# Substitutions in an antibody Fv against a Spirochaetales conserved domain protein

The antibody covered a surface of short helices, loops and a strand on its target, a conserved domain protein from Spirochaetales. Hydrophobic side chains lay there beside glutamates and exposed backbone.

Target sequence: MARRGKVVIDRELCKGCFLCIRACPVKVLEEDTEPNSTGTYPTKAAHPEKCIACGSCFEVCPDVCIELFELEGAEA

Starting antibody: VH: QVQLQQSGAELAKPGASVNLSCKASGYTFTDHNMHWVKQRPGQGLEWIGYIMLYIDYTSYNQQFKDKATLTADKSSSTAYMQLSRLTYEDSSVYYCARDIGPFGGLRIGMYVWGTGTTVTVSS VL: DVLMTQIPLSLPVSLGDQASISCRSSQNQSRRRIIDRLEWYLQKPGQSPKLLIYKASNRASGVPDRFSGSGSGTDFTLKISRVEAEDLGVYYCFQLLRGSYTFGSGTKLEIK

Modelled complex:
Amino acid sequence: MARRGKVVIDRELCKGCFLCIRACPVKVLEEDTEPNSTGTYPTKAAHPEKCIACGSCFEVCPDVCIELFELEGAEA
Amino acid sequence: QVQLQQSGAELAKPGASVNLSCKASGYTFTDHNMHWVKQRPGQGLEWIGYIMLYIDYTSYNQQFKDKATLTADKSSSTAYMQLSRLTYEDSSVYYCARDIGPFGGLRIGMYVWGTGTTVTVSS
Amino acid sequence: DVLMTQIPLSLPVSLGDQASISCRSSQNQSRRRIIDRLEWYLQKPGQSPKLLIYKASNRASGVPDRFSGSGSGTDFTLKISRVEAEDLGVYYCFQLLRGSYTFGSGTKLEIK
């Protein structure tokens, strides 16, 4: 299936709770190997091609650091 | 057929607690989210909270975080809401409603609703 | 914080009229995360709410094409091109705002 969504994480606002990783049914998200400026290892979109635009990661983030964009015409 | 069967009417006294149930059938219970909604007589709808059953995550409307507790029993496909320290303002109809959950892709909304449980708080 | 305001609160109509209902979210600051996942629900007297529109403009299954939704950002509109008797009831908008789902204040569609 073609990619249906794009997840953007604000690295500096992320506090590394990783609820978004748990919530993703298709394993788009992983812990980054590079820390942010405060020393926290944020979440990254490691497998962006898998995103189905369900929004679960966006819904659970307590730091409100995730944006979800729906990609138009994924199979165009 | 997808159905949400809600428990019967509750009569309670101020200060007590009640437990409301919402039994799901016709779908994979743990793949979806379950919402709870309050409606006082003649008033609008208020979102109480939901449980994301895939990961056992609960989220509450701030106004209800000290009033409602959302749980589920996966073996019986039943969602529960406990209302604590009841007051007369808790007298309402309470609905459960299911959305599509994380496996459905694009959110479609709460398209399956229970018929509601009436709670009456009376001295 | 962010509120969902519906205008009007009451909308008296004659059958066959066009009806238009607005839903507006207030915005606090630049940190908005809620976009076009706005839903519309109808609650007829004595019934549970029923989903009409999801994702701002998509009709749910079985919803007649006289219902249409539009808008983006903070301002959304539901239109009914020709009101029928079965359309009477209270309309609610609904979306996720700042980590919490919120219903709008409601608009009662009723006969003049």

All structures and outcomes here came from computational prediction, and none from an assay. Numbering is sequential along each chain. Each design was built on, and compared with, the best one so far, called the reference.

## Light-chain R33I

Against the target, the R33I variant was predicted to perform on par with the reference and was not kept. In CDR-L1, arginine had rested against target F58 and E67, whereas isoleucine met target F69, apparently an even trade.

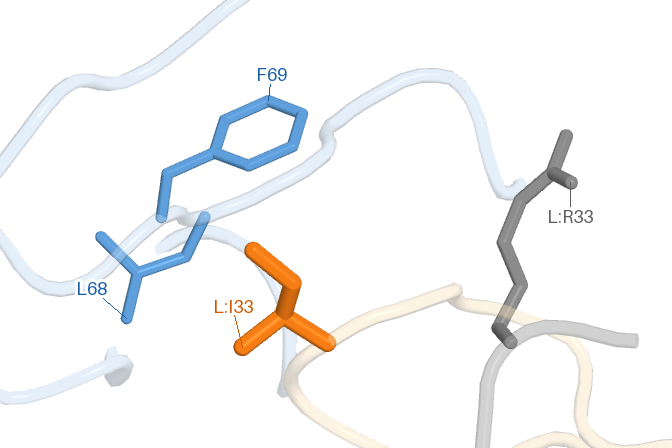
Light-chain R33I near target L68 and F69, with the old binder overlaid on the new pose (old side chain gray, new orange, target blue). Dashes in these pictures mark polar contacts in a single prediction; the text goes by what most predictions agree on, which may be fewer bonds.

## Heavy-chain M52T and G105Y, light-chain L96Y

From what the model said, these substitutions likely diminished binding. Heavy-chain M52 had touched target S56 and V60, heavy-chain G105 had grazed target I52 to C54, and light-chain L96 had met target F58 and E59. The variant could not be placed reliably, so contacts offered no explanation.

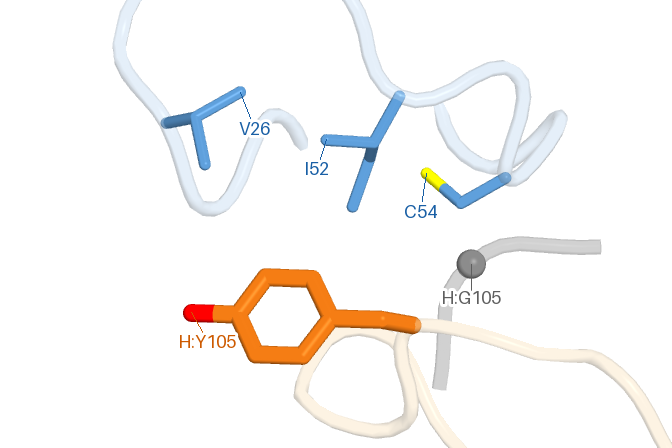
Heavy-chain G105Y with target V26, I52 and C54.

## Heavy-chain Y54H

For this binder, Y54H helped predicted binding and became the reference. The CDR-H2 tyrosine had leaned on target P25, while histidine hydrogen-bonded to the backbone of target A23. A smaller polar ring probably suited this helix end. Light-chain R37 also exchanged its bonds to target A53, C54 and E70 for a salt bridge with target E59.

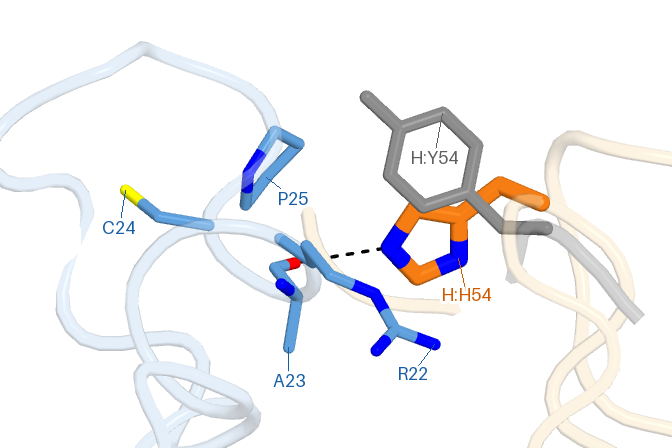
Heavy-chain Y54H with target R22, A23, C24 and P25.

## Heavy-chain P102F, light-chain R33Y and R98K

This trio was a probable improvement on the target and was carried forward. Heavy-chain F102, in CDR-H3, retained proline's contact with target P25. Light-chain Y33 lay against target F58 and L68, where arginine had only brushed the latter. In CDR-L3, K98 replaced an unengaged arginine, reaching target F58 and E59 and hydrogen-bonding to the backbone of target C61. Aromatic packing and a well-placed amine may both have contributed.

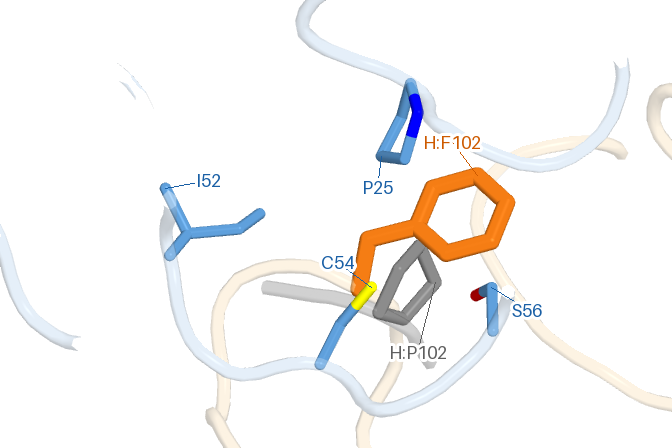
Heavy-chain P102F with target P25, I52, C54 and S56.

## Light-chain R32G

The R32G variant showed essentially unchanged predicted binding, so the reference stood. Glycine gave up the CDR-L1 arginine's contact with target E67, which neighboring light-chain Y33 picked up.

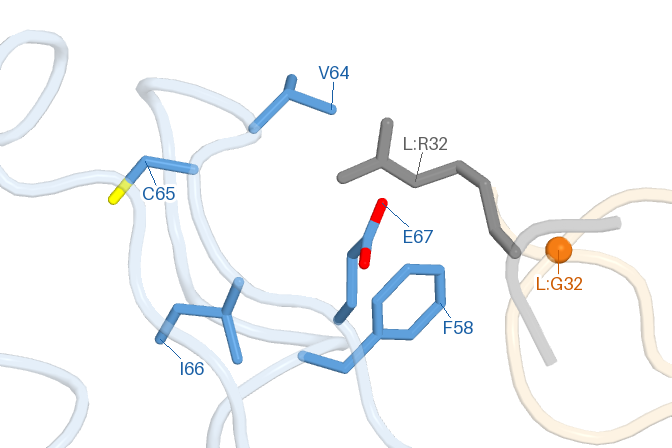
Light-chain R32G with target F58 and V64 to E67.

## Heavy-chain H54E, light-chain R32P and R37Y

With these in place, predicted binding fell sharply. Heavy-chain E54 lacked histidine's hydrogen bond to target A23, light-chain P32 left target E67, and light-chain Y37 could not replace the salt bridge to target E59. Glutamate cannot normally donate a hydrogen bond to a backbone carbonyl, which may explain part of the loss.

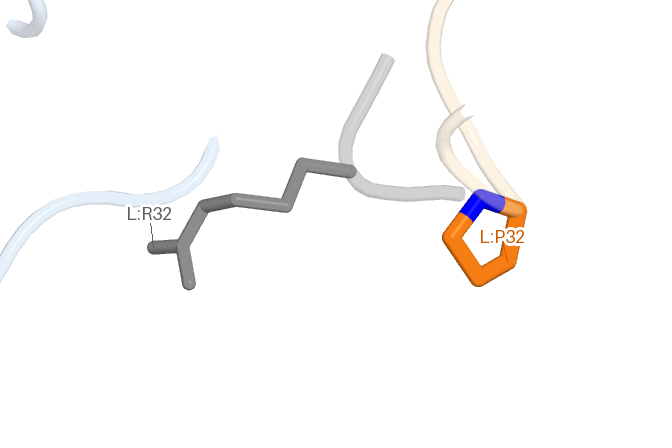
Light-chain R32P, with the old binder overlaid on the new pose and no target residue near enough to draw.

## Heavy-chain Y57W, F103Y, R107I and I108N

This variant was predicted to outperform the reference and replaced it. In CDR-H2, W57 traded tyrosine's hydrogen bond for broader packing across target L19, E59 and V60. In CDR-H3, I107 settled against target C54 and paired backbones with it, where arginine had made no lasting contact. Heavy-chain Y103 preserved contacts with target R4 and I52, while N108 lost a faint touch on target C54. Better hydrophobic coverage was a plausible cause, though no substitution was tested alone.

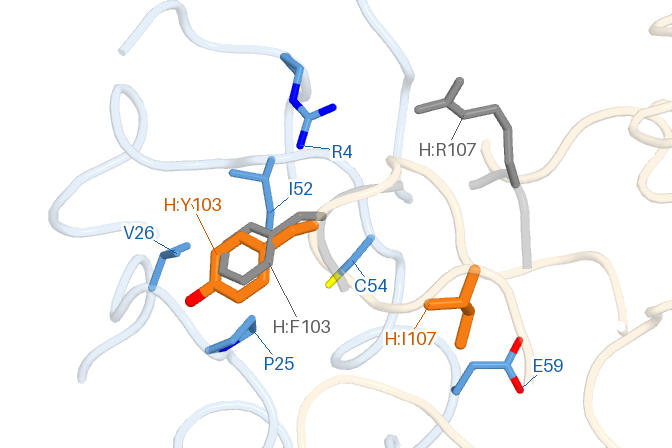
Heavy-chain F103Y and R107I with target R4, P25, V26, I52, C54 and E59.

## Heavy-chain Y50D, W57E, G105R and L106V

According to the model, this set likely weakened binding greatly. Heavy-chain D50 replaced a hydrogen bond to target E59 with a nearby like charge, presumably repulsive. Heavy-chain E57 paired with target R22 but abandoned tryptophan's packing. In CDR-H3, R105 merely grazed target R4, and V106 lost target A53 and E70. The whole pose shifted.

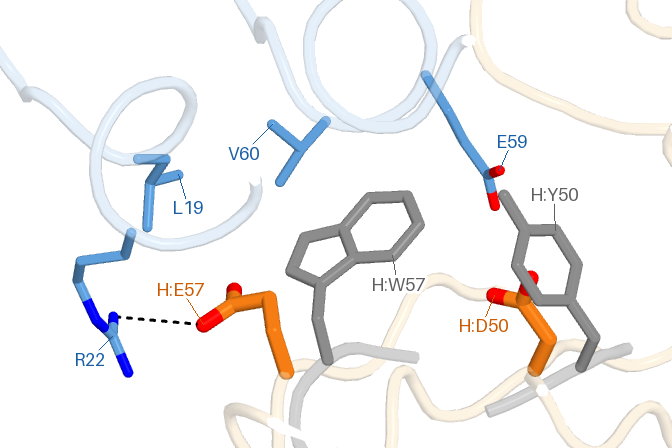
Heavy-chain W57E and Y50D with target L19, R22, E59 and V60.

## Heavy-chain I55W

For this binder, I55W hindered predicted binding. In CDR-H2, tryptophan added target L19 and V60 to isoleucine's contacts with R22 and A23, but the backbone hydrogen bond to target R22 disappeared. Heavy-chain I107 also let go of target C54. The bulky ring probably disturbed the fit despite touching more surface.

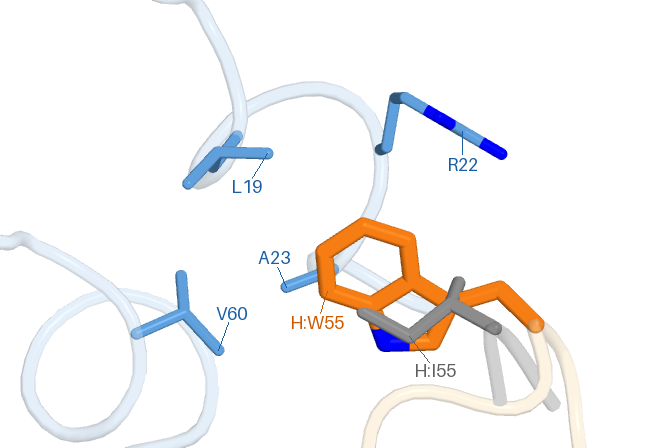
Heavy-chain I55W with target L19, R22, A23 and V60.

## Heavy-chain F102G, G105M and L106I, light-chain K98I

Together these were a probable, large impairment. Heavy-chain G102 left target P25 and C54, and M105 remained marginal. Heavy-chain I106 still touched target A53, but backbone pairing failed at both positions 106 and 107. Light-chain I98 stayed on target F58 without lysine's hydrogen bonds. Greasy contact apparently could not make up for those losses.

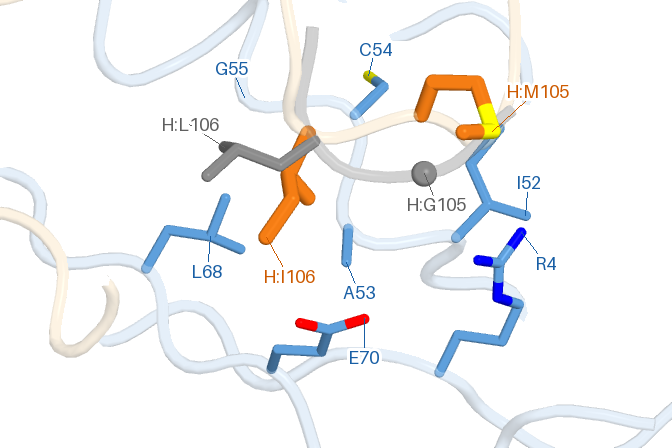
Heavy-chain L106I and G105M with target R4, I52 to G55, L68 and E70.

## Light-chain R32T

The R32T variant showed about the same predicted binding and was set aside. Threonine only skimmed target E67, with which arginine formed a salt bridge in this reference, suggesting that the pair added little.

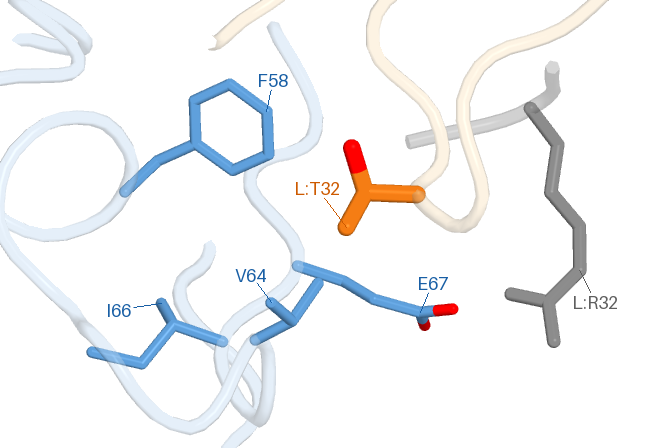
Light-chain R32T with target F58, V64, I66 and E67, the old binder overlaid on the new pose.

## Heavy-chain H54E and I107L, light-chain R37N

With these in place, predicted binding fell. Heavy-chain E54 again lost target A23, heavy-chain L107 came away from target C54, and neutral light-chain N37 forfeited the salt bridge to target E59. Any of these losses could have been responsible.

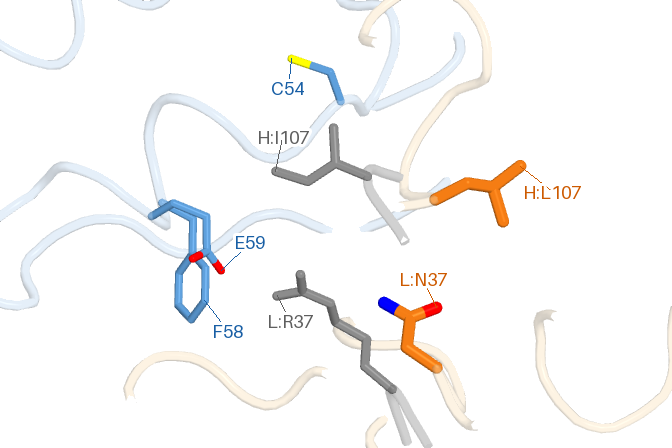
Heavy-chain I107L and light-chain R37N with target C54, F58 and E59.

## Light-chain R32I

The R32I variant was predicted to perform much like the reference, which stayed. Isoleucine dropped arginine's hold on target E67 entirely, again implying that this contact was dispensable.

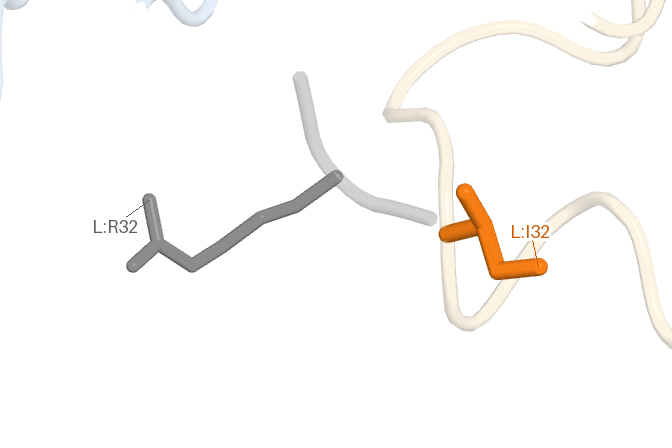
Light-chain R32I, with the old binder overlaid on the new pose and no target residue within drawing range.

## Heavy-chain W57F and F102P, light-chain R32S

By the model's account, this combination likely diminished binding severely. Heavy-chain F57 held only target V60, losing L19 and E59. Heavy-chain P102 kept target P25 but not C54, which heavy-chain I107 also released. Light-chain S32 left target E67, but that position had tolerated other changes, so the smaller heavy-chain rings were likelier causes.

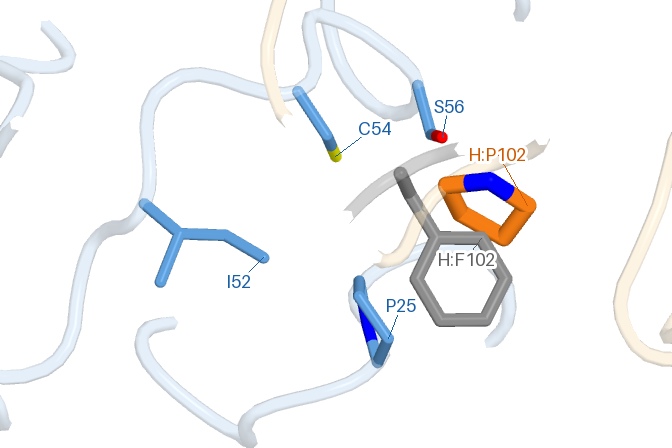
Heavy-chain F102P with target P25, I52, C54 and S56.

## Heavy-chain Y50A, F102L and Y103L, light-chain K55V

These substitutions strongly hindered predicted binding. Heavy-chain A50 had no hydroxyl to offer target E59. Both CDR-H3 leucines met target P25, giving up target R4, I52 and C54. In CDR-L2, V55 lost lysine's salt bridge to target E70. Aliphatic side chains seemed poor stand-ins for these aromatic and charged ones.

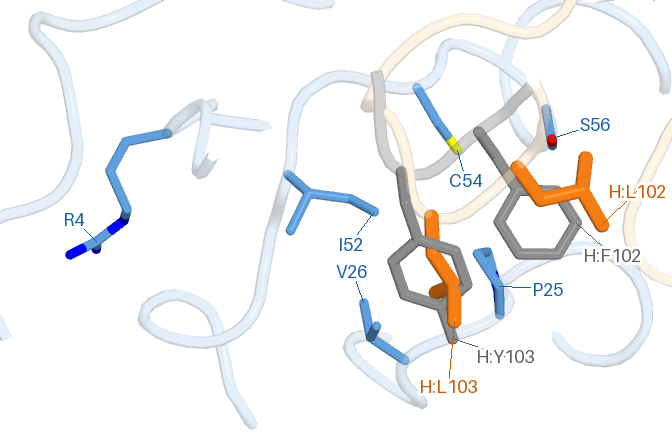
Heavy-chain F102L and Y103L with target R4, P25, V26, I52, C54 and S56.

## Heavy-chain F102P, G104D and L106G, light-chain R32G

This set was a probable impairment. Heavy-chain P102 maintained contact with target P25 and C54, while D104 lost glycine's faint touch on target R4. Light-chain G32 gave up the salt bridge to target E67. Heavy-chain G106 lost the backbone bond to target A53 and packing on target E70, perhaps because glycine loosened the loop.

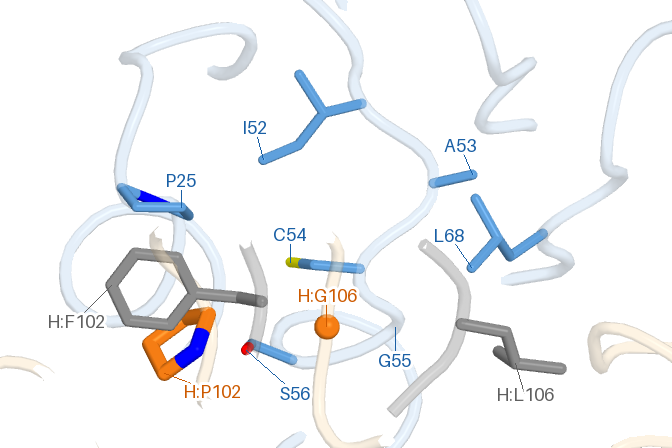
Heavy-chain F102P and L106G with target P25, I52 to S56 and L68.

## The final design and what the predictions favor

The best design carried heavy-chain Y54H, Y57W, P102F, F103Y, R107I and I108N with light-chain R33Y and R98K. It was predicted to bind far better than the starting antibody, with a confidently modelled interface.

Final antibody: VH: QVQLQQSGAELAKPGASVNLSCKASGYTFTDHNMHWVKQRPGQGLEWIGYIMLHIDWTSYNQQFKDKATLTADKSSSTAYMQLSRLTYEDSSVYYCARDIGFYGGLINGMYVWGTGTTVTVSS VL: DVLMTQIPLSLPVSLGDQASISCRSSQNQSRRYIIDRLEWYLQKPGQSPKLLIYKASNRASGVPDRFSGSGSGTDFTLKISRVEAEDLGVYYCFQLLKGSYTFGSGTKLEIK

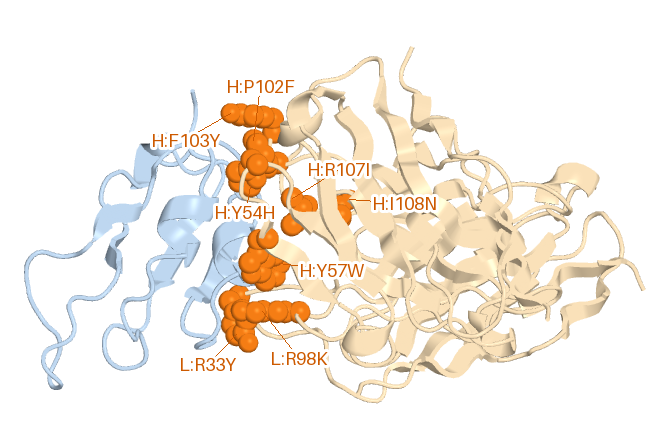
The final complex, with the target pale blue, the binder pale orange and side chains that differ from the start as orange spheres.

At target R22 and A23, the predictions favored heavy-chain H54 and a compact I55, the clearest lessons because each position was varied alone. Grouped substitutions suggested large aromatics at heavy-chain 57, over target L19 and V60, and at heavy-chain 102 and 103, over target P25, I52 and C54. Heavy-chain L106 and I107 supplied backbone pairing with target A53 and C54.

Around target F58, E59 and E70, the favored design offered donors and positive charges: heavy-chain Y50 and light-chain R37, K55, K98 and Y101. Light-chain 32 was tolerant. The predictions argued against acidic side chains facing target E59 or A23, tryptophan at heavy-chain 55, and changes that broke CDR-H3's backbone pairing.